A greasy leucine sits on one helix of the target, a resolvase from the Terrabacteria group, and the starting minibinder gathers leucine and phenylalanine side chains around it. The structures and outcomes here are all computed rather than measured, so any effect on binding could be mistaken.

Target sequence, possibly a single domain: MKSINHKITALYCRLSRDDDYNGDSSSIQTQKQMLELFASQNHFQNTKLYIDDGYSGTTFERPGFQELISDIEKGLIHLIVTKDLSRLGRDYLKTGYYLENYFPNHKVRFIAINDSVDSSKEHQEFTPFRMVR

Starting binder: QSEREWLRRFIRRAIRFARREGNVAFANLIQAQYDQIDFDSIPNIDDFDFDEFLANFSEEQEEQFERLFLRFFRRRFRRDQ

Predicted structure:
Amino acid sequence: MKSINHKITALYCRLSRDDDYNGDSSSIQTQKQMLELFASQNHFQNTKLYIDDGYSGTTFERPGFQELISDIEKGLIHLIVTKDLSRLGRDYLKTGYYLENYFPNHKVRFIAINDSVDSSKEHQEFTPFRMVR
Amino acid sequence: QSEREWLRRFIRRAIRFARREGNVAFANLIQAQYDQIDFDSIPNIDDFDFDEFLANFSEEQEEQFERLFLRFFRRRFRRDQ
């Protein structure tokens, strides 16, 4: 209980180089503001920013992400917040592995704001589901 | 081991989902790629070649796979309550 009050809420931002060149440097600032506001509105405390500016989501060899993983291995992180799942990664199999296996095994919750994903709201395994195209 | 098992389970779920939606061609495409995977040679997910797995997908089919991934996690971990 007390350890959660000292644990970090990680705010993770990533912008690819191709997107950044098109004037998206304000996009990291926009992500920061969105994540900080979300954390404030939800009373998530002890925030720390992890930033990969100019890095593709197709690899996890990104310094901000590697620092986040290192802090998870040290037991310092209890929650990760991103704008959406694509900020975490574009290799959907590896991203899915982090979300379904790695983070839960380290007792790390994740939230992707624009995807409306929150790992603390787990539902039963997917049954047949129809989606509007 | 757990990474390999997760990967196997996830791809099988993608096939079942595509088939249940009546997208038989897409389900057969995923099944064909799944049948080529030697899971015994993949001790962890870093050894899996995701780009090769998608090599026979059209751009539209890659988008379908992404939407399937997103629908799965949105459904499983839906925040809107």

That leucine is the target's L93. The binder's first and fourth helices lie against its surroundings, while the binder's tail runs along the target strand carrying S116 and D118. Residues numbered above 81 always belong to the target, and the rest are the binder's unless stated otherwise. Each round makes replacements in the reference, the best design so far, and is compared with it.

## Round 1: R79Q

With R79Q, is predicted binding tightened or loosened?

Result: Loosened, by the look of it. In the binder's tail, R79 forms a salt bridge with D118 and reaches the target's F38 and N42. Glutamine keeps the backbone hydrogen bond to S116 but gives up the charge and the reach, which may explain the drop.

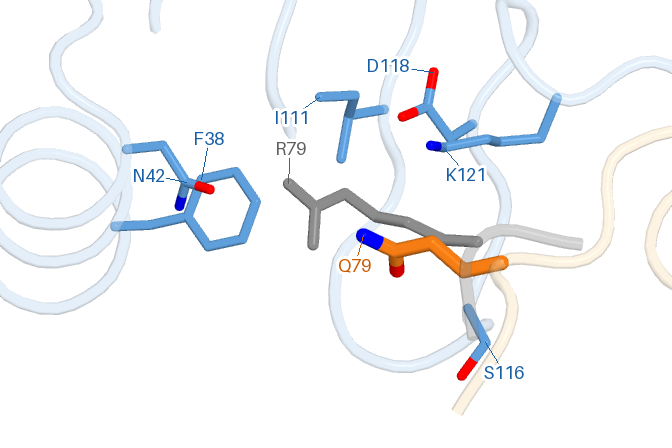
R79Q near the target's F38, N42 and D118, with the old side chain gray, the new one orange and target residues blue. Each close-up shows one of several predicted models, with close polar atoms joined by dashes; some don't hold up in repeat predictions, and the text doesn't count them.

## Round 2: F69L+L70H+R74K+R76M

Would F69L+L70H+R74K+R76M hurt how the binder sticks?

Result: Yes, it's predicted to hurt. All four sit on helix 4. Salt bridges from R74 to D115 and from R76 to E100 and E122 disappear, and L69 covers less than phenylalanine did. H70 trades contact with L85 for a hydrogen bond to D115. Any of these could contribute.

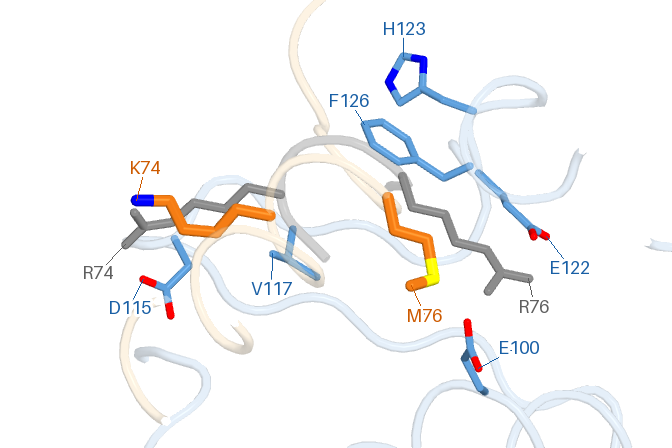
R76M and R74K beside the target's E100, D115 and E122.

## Round 3: I45E+F48M+L70M+R76Q

True or false: with I45E+F48M+L70M+R76Q, the binder no longer binds as well as the reference.

Result: False; it's expected to bind about as well. Loop positions 45 and 48 let go of the target, and Q76 swaps arginine's salt bridges for a hydrogen bond to E122. M70 still meets L85. A new salt bridge from E3 to K94 may compensate, but the reference stays.

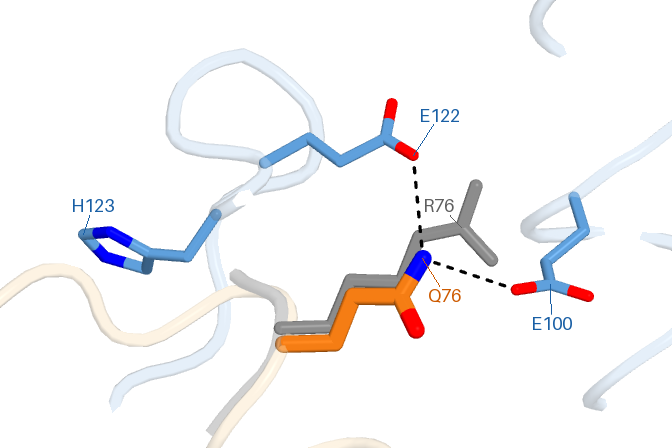
R76Q with the target's E100, E122 and H123.

## Round 4: W6F+R79Y

Would the W6F+R79Y variant bind less well than the reference?

Result: Yes, less well, the prediction says. On helix 1, F6 keeps tryptophan's footprint but cannot hydrogen-bond to E100. Y79 lies along the target's strand without arginine's salt bridge to D118. This round cannot separate the two losses.

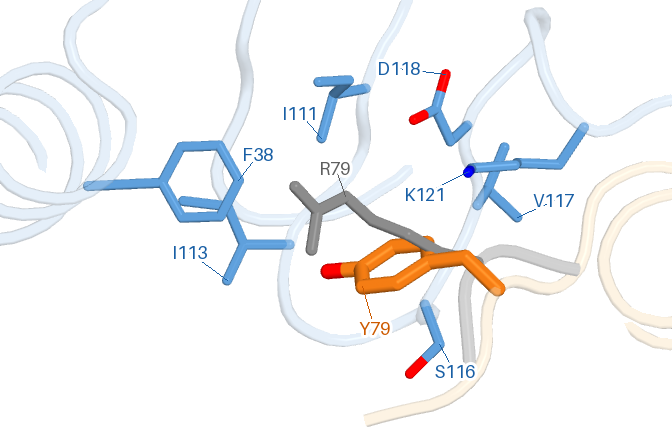
R79Y beside the target's S116, V117, D118 and K121.

## Round 5: I45T

Does I45T make the association less stable?

Result: Yes, the modelled association is less stable. I45 rests against K94 and Y97, and the smaller, more polar threonine has no lasting contact. Yet round 3 lost the same contacts without a net penalty, so they may not be the whole explanation.

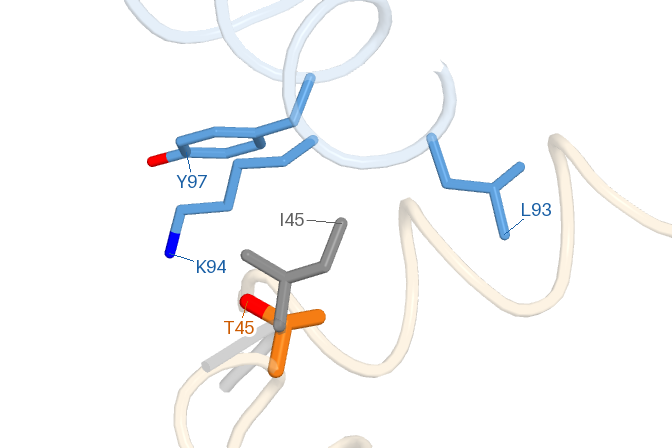
I45T near the target's L93, K94 and Y97.

## Round 6: F73K

If you don't mind the question, does F73K reduce the binder's hold?

Result: Yes, the predicted hold is reduced. From helix 4, F73 lays its ring over G96, L99 and E100. Lysine only grazes L85, and the binder shifts position. A flexible, charged chain is probably a poor cover for this largely nonpolar patch.

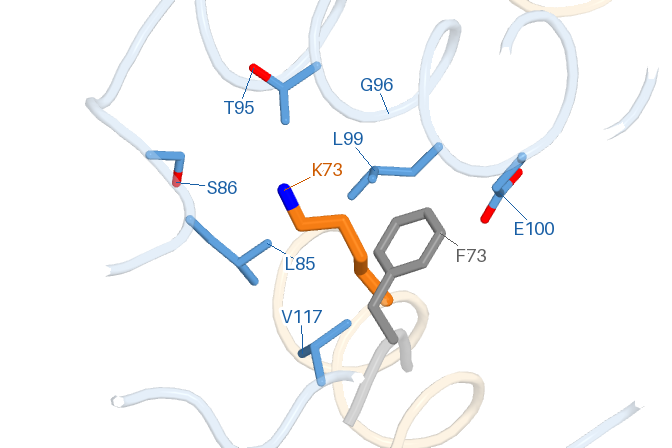
F73K among the target's L85, G96, L99 and E100.

## Round 7: R71L+F77H

With R71L+F77H, is binding tightened or loosened?

Result: Loosened, according to the prediction. Position 71 stays clear of the target either way. Just past helix 4, F77 nestles among F110, V117, S119 and E122. The more polar histidine hydrogen-bonds to K121's backbone but loses most of that packing, making it the likelier culprit.

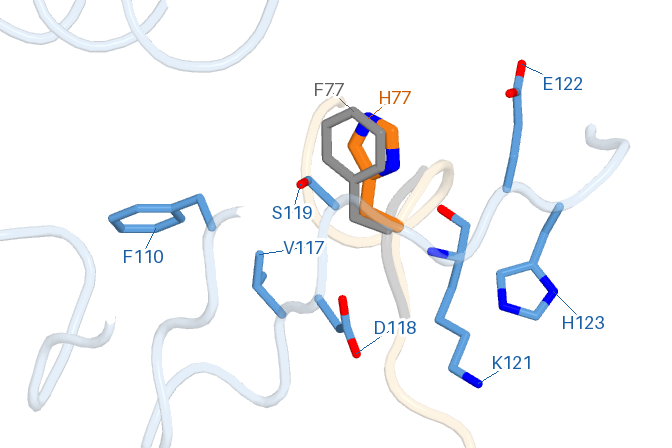
F77H with the target's F110, V117, S119 and K121.

## Round 8: F10I+F50D+L70F+R79Q

Would F10I+F50D+L70F+R79Q hurt binding?

Result: Yes, it's expected to. Positions 10 and 50 both withdraw from L93, and D50 puts a negative charge near the target's own D91. F70 adds contact with Y92, but the set also includes R79Q, already unfavorable alone.

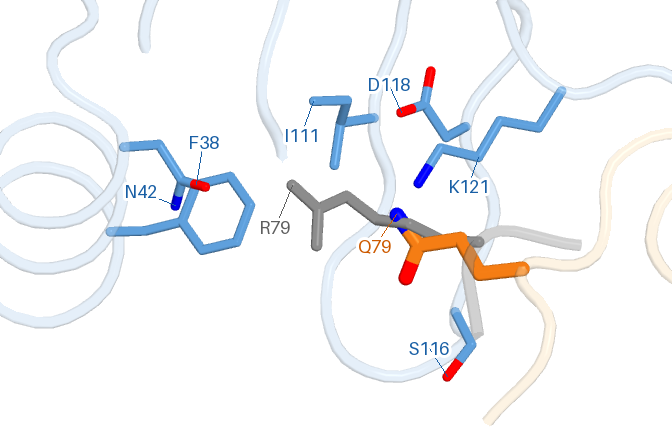
R79Q beside the target's F38, N42, S116 and D118.

## Round 9: F69W

True or false: with F69W, the binder no longer matches the reference.

Result: True, it's predicted to bind less well. Tryptophan keeps the contacts with Y92, T95 and G96, adds L85, and hydrogen-bonds to Y92's backbone. Elsewhere, R76 and F77 lose some packing. Perhaps the bulkier ring disturbs their fit; its own contacts don't explain the result.

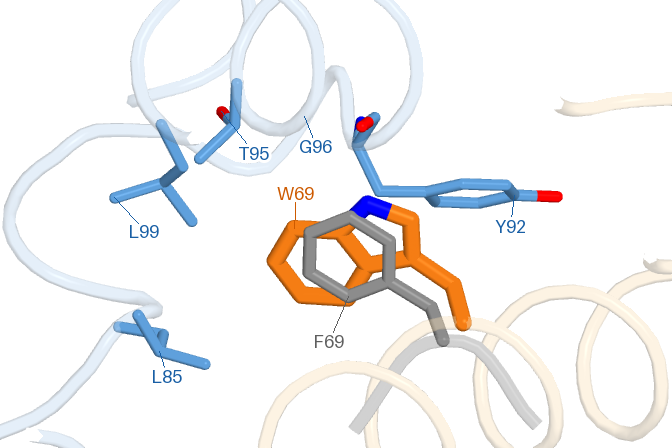
F69W against the target's L85, Y92, T95 and G96.

## Round 10: F50Y

Would the F50Y variant bind less well than the reference?

Result: No, it's computed to bind better. On helix 3, the ring still rests on D91 and L93, and tyrosine now hydrogen-bonds to Y92's backbone. Adding a polar bond without sacrificing packing is a plausible source of the gain. This becomes the reference.

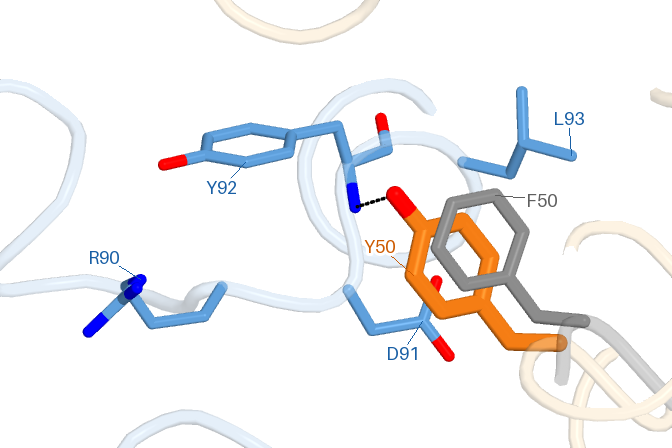
F50Y beside the target's D91, Y92 and L93.

## Round 11: F77V

Does F77V make the association less stable?

Result: Yes, predicted stability falls. Valine keeps none of phenylalanine's contacts, even the backbone bond to D118. The binder shifts, and R76 loses its salt bridge to E122. Hydrophobicity alone seems insufficient here without the ring's size.

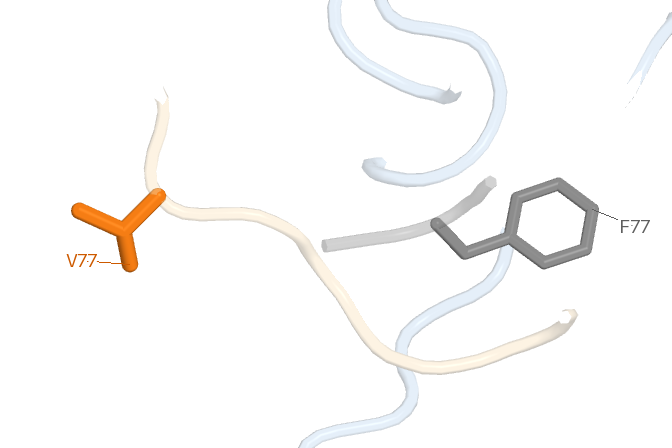
F77V, with the old binder laid onto the new pose and no target residues drawn.

## Round 12: E66D+F73I

May I ask whether E66D+F73I reduces the hold on the target?

Result: Yes, the modelled hold is reduced. The shorter D66 loses the hydrogen bond to Y92. I73 reaches V117 but leaves G96, where a flat ring may lie better against a residue with no side chain. Either replacement could be responsible.

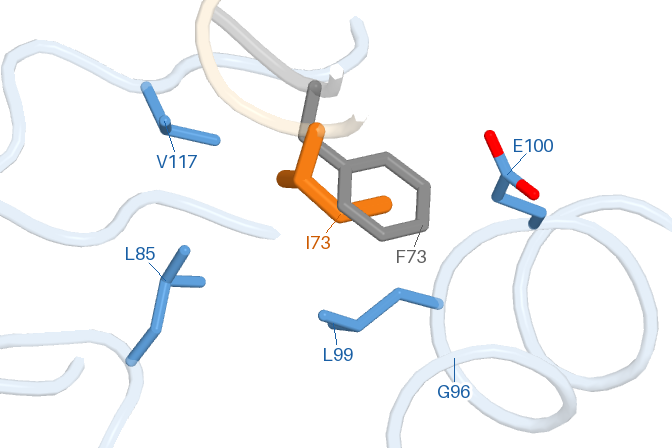
F73I among the target's G96, L99, E100 and V117.

## Round 13: F17M+R76K

With F17M+R76K, is binding tightened or loosened?

Result: Tightened, the prediction suggests. Position 17 has no stable contact in either the reference or the variant. K76 packs against E100 and keeps that salt bridge, though it loses the one to E122 and sits near the positive R130. Helix 1 gains contacts with L93, F129 and R133, which may help. Both replacements enter the reference, with the credit unresolved.

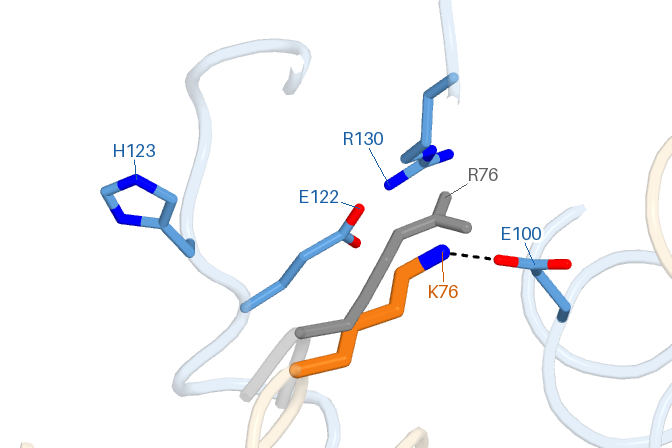
R76K with the target's E100, E122, H123 and R130.

## Round 14: W6F

Would W6F hurt how the binder sticks?

Result: No, likely no real effect on predicted binding. Phenylalanine still covers G96, Y97 and E100, while the hydrogen bond to E100 and the contact with L93 go. An aromatic ring seems enough, which points suspicion at R79Y in round 4. The reference keeps W6.

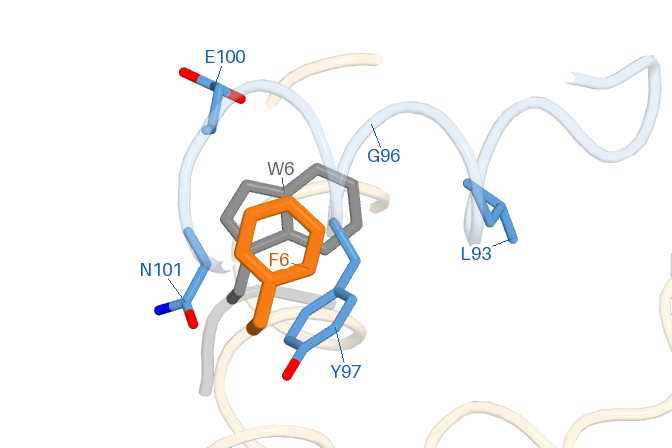
W6F against the target's G96, Y97 and E100.

## Round 15: F69V+R79A

True or false: with F69V+R79A, the binder falls short of the reference.

Result: False; it's predicted to bind about as well. V69 touches only Y92, and neighboring L70 now meets that ring too. A79 loses the D118 salt bridge but keeps the backbone bond to S116. Lost charge therefore cannot fully explain round 1. Neither replacement is kept.

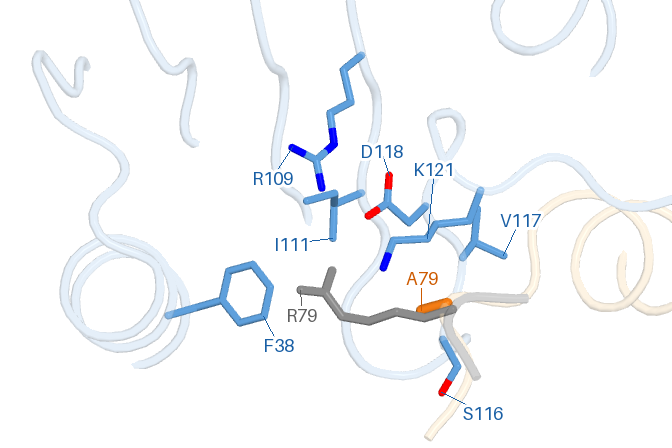
R79A beside the target's R109, S116 and D118.

## Round 16: R9W+L70Y+F73M+K76Y

Would the R9W+L70Y+F73M+K76Y variant bind less well?

Result: Yes, far less well in the prediction. M73 leaves G96, and Y76 abandons the acidic E100 and E122 for F126 and P128. W9 moves from R133 to F129, while Y70 gains a hydrogen bond to S86's backbone. The new contacts apparently cannot offset the losses, though no single cause is isolated.

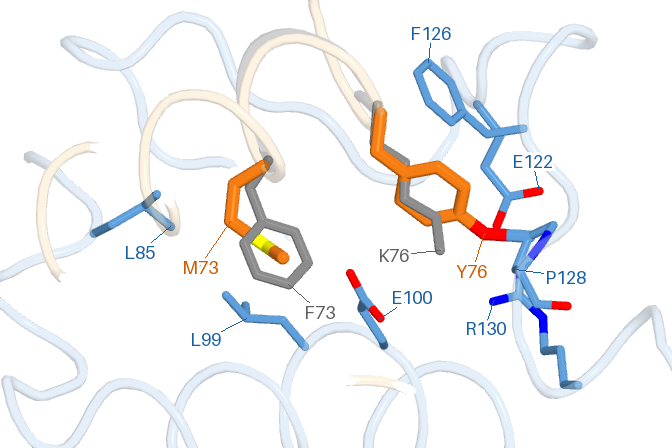
K76Y and F73M near the target's L99, E100, E122 and F126.

## Round 17: Y50H+F77Q

Does Y50H+F77Q make the association less stable?

Result: Yes, the computed association is much less stable. H50 loses L93, Q77 loses F110, S119 and E122, and the binder changes position. Making both sites more polar probably undermines two separate anchors at once.

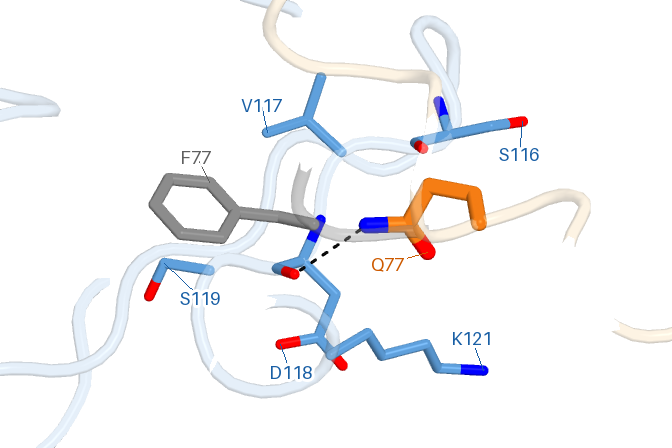
F77Q near the target's V117, D118 and S119, with the old binder laid onto the new pose.

## Round 18: E3Q+F10Y+F69V+L70I

Forgive my asking, but does E3Q+F10Y+F69V+L70I reduce the hold?

Result: No, the predicted hold becomes firmer. Q3 keeps glutamate's hydrogen bond to Y97. Y10 stays on L93, adds G96 and hydrogen-bonds to Y92's backbone, echoing round 10. V69 retreats to Y92 alone, while I70 spans L85 and Y92. The smaller valine may make room for tyrosine, but the gain belongs to the set. All four join the reference.

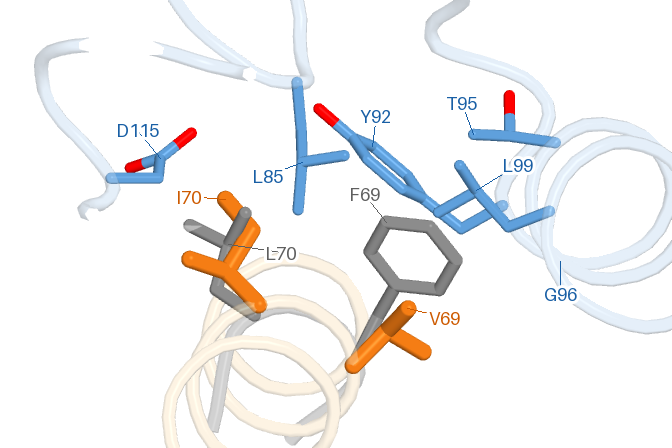
F69V and L70I beside the target's L85, Y92 and G96.

## Round 19: P43D+R79A

With P43D+R79A, is binding tightened or loosened?

Result: Seemingly neither, as predicted binding is about the same. Loop position 43 stays away from the target. A79 sheds arginine's links to the target's F38, N42 and D118 but retains the backbone bond to S116. It also removes a positive charge near R109, perhaps balancing the loss. The reference stands.

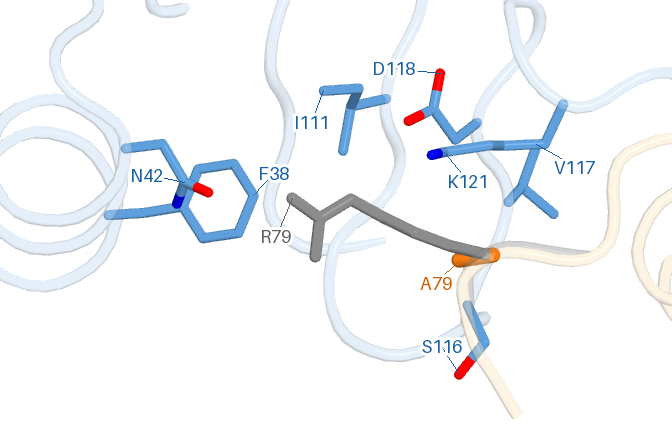
R79A with the target's F38, N42, S116 and D118.

## What this target wants

The best design comes from round 18 and carries E3Q+F10Y+F17M+F50Y+F69V+L70I+R76K. Its predicted binding is far better than the starting binder's, and its interface is modelled with confidence.

Final binder: QSQREWLRRYIRRAIRMARREGNVAFANLIQAQYDQIDFDSIPNIDDFDYDEFLANFSEEQEEQFERLVIRFFRRKFRRDQ

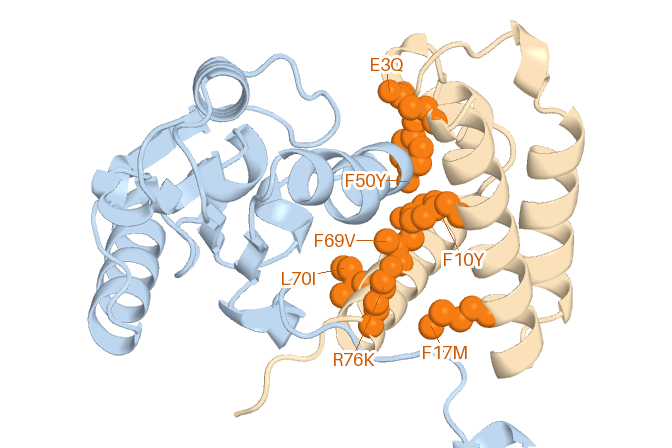
The final complex, with the target pale blue, the binder pale orange and side chains that differ from the start as orange spheres.

The predictions favor a hydrophobic collar around the target's L93, including L7, F48, F65 and tyrosines at 10 and 50. Tyrosine offers both packing and a possible hydrogen bond to Y92's backbone, although only F50Y shows a benefit alone and its bond does not persist in the final model. Position 6 accepts either tryptophan or phenylalanine.

Phenylalanine is favored at 73, over G96 and L99, and at 77, beside V117 and S119. Every variant that replaces either ring fares worse. Near Y92, the best design pairs compact V69 with I70, and near the acidic E100 and D115 it places positive K76 and R74.

The tail pairs with the target through backbone bonds. At 79, arginine works and alanine is tolerated in combination, while glutamine and probably tyrosine are disfavored for reasons the contacts leave open. The predictions also argue against tryptophan at 69, threonine at 45 and, more tentatively, an acidic side chain facing D91.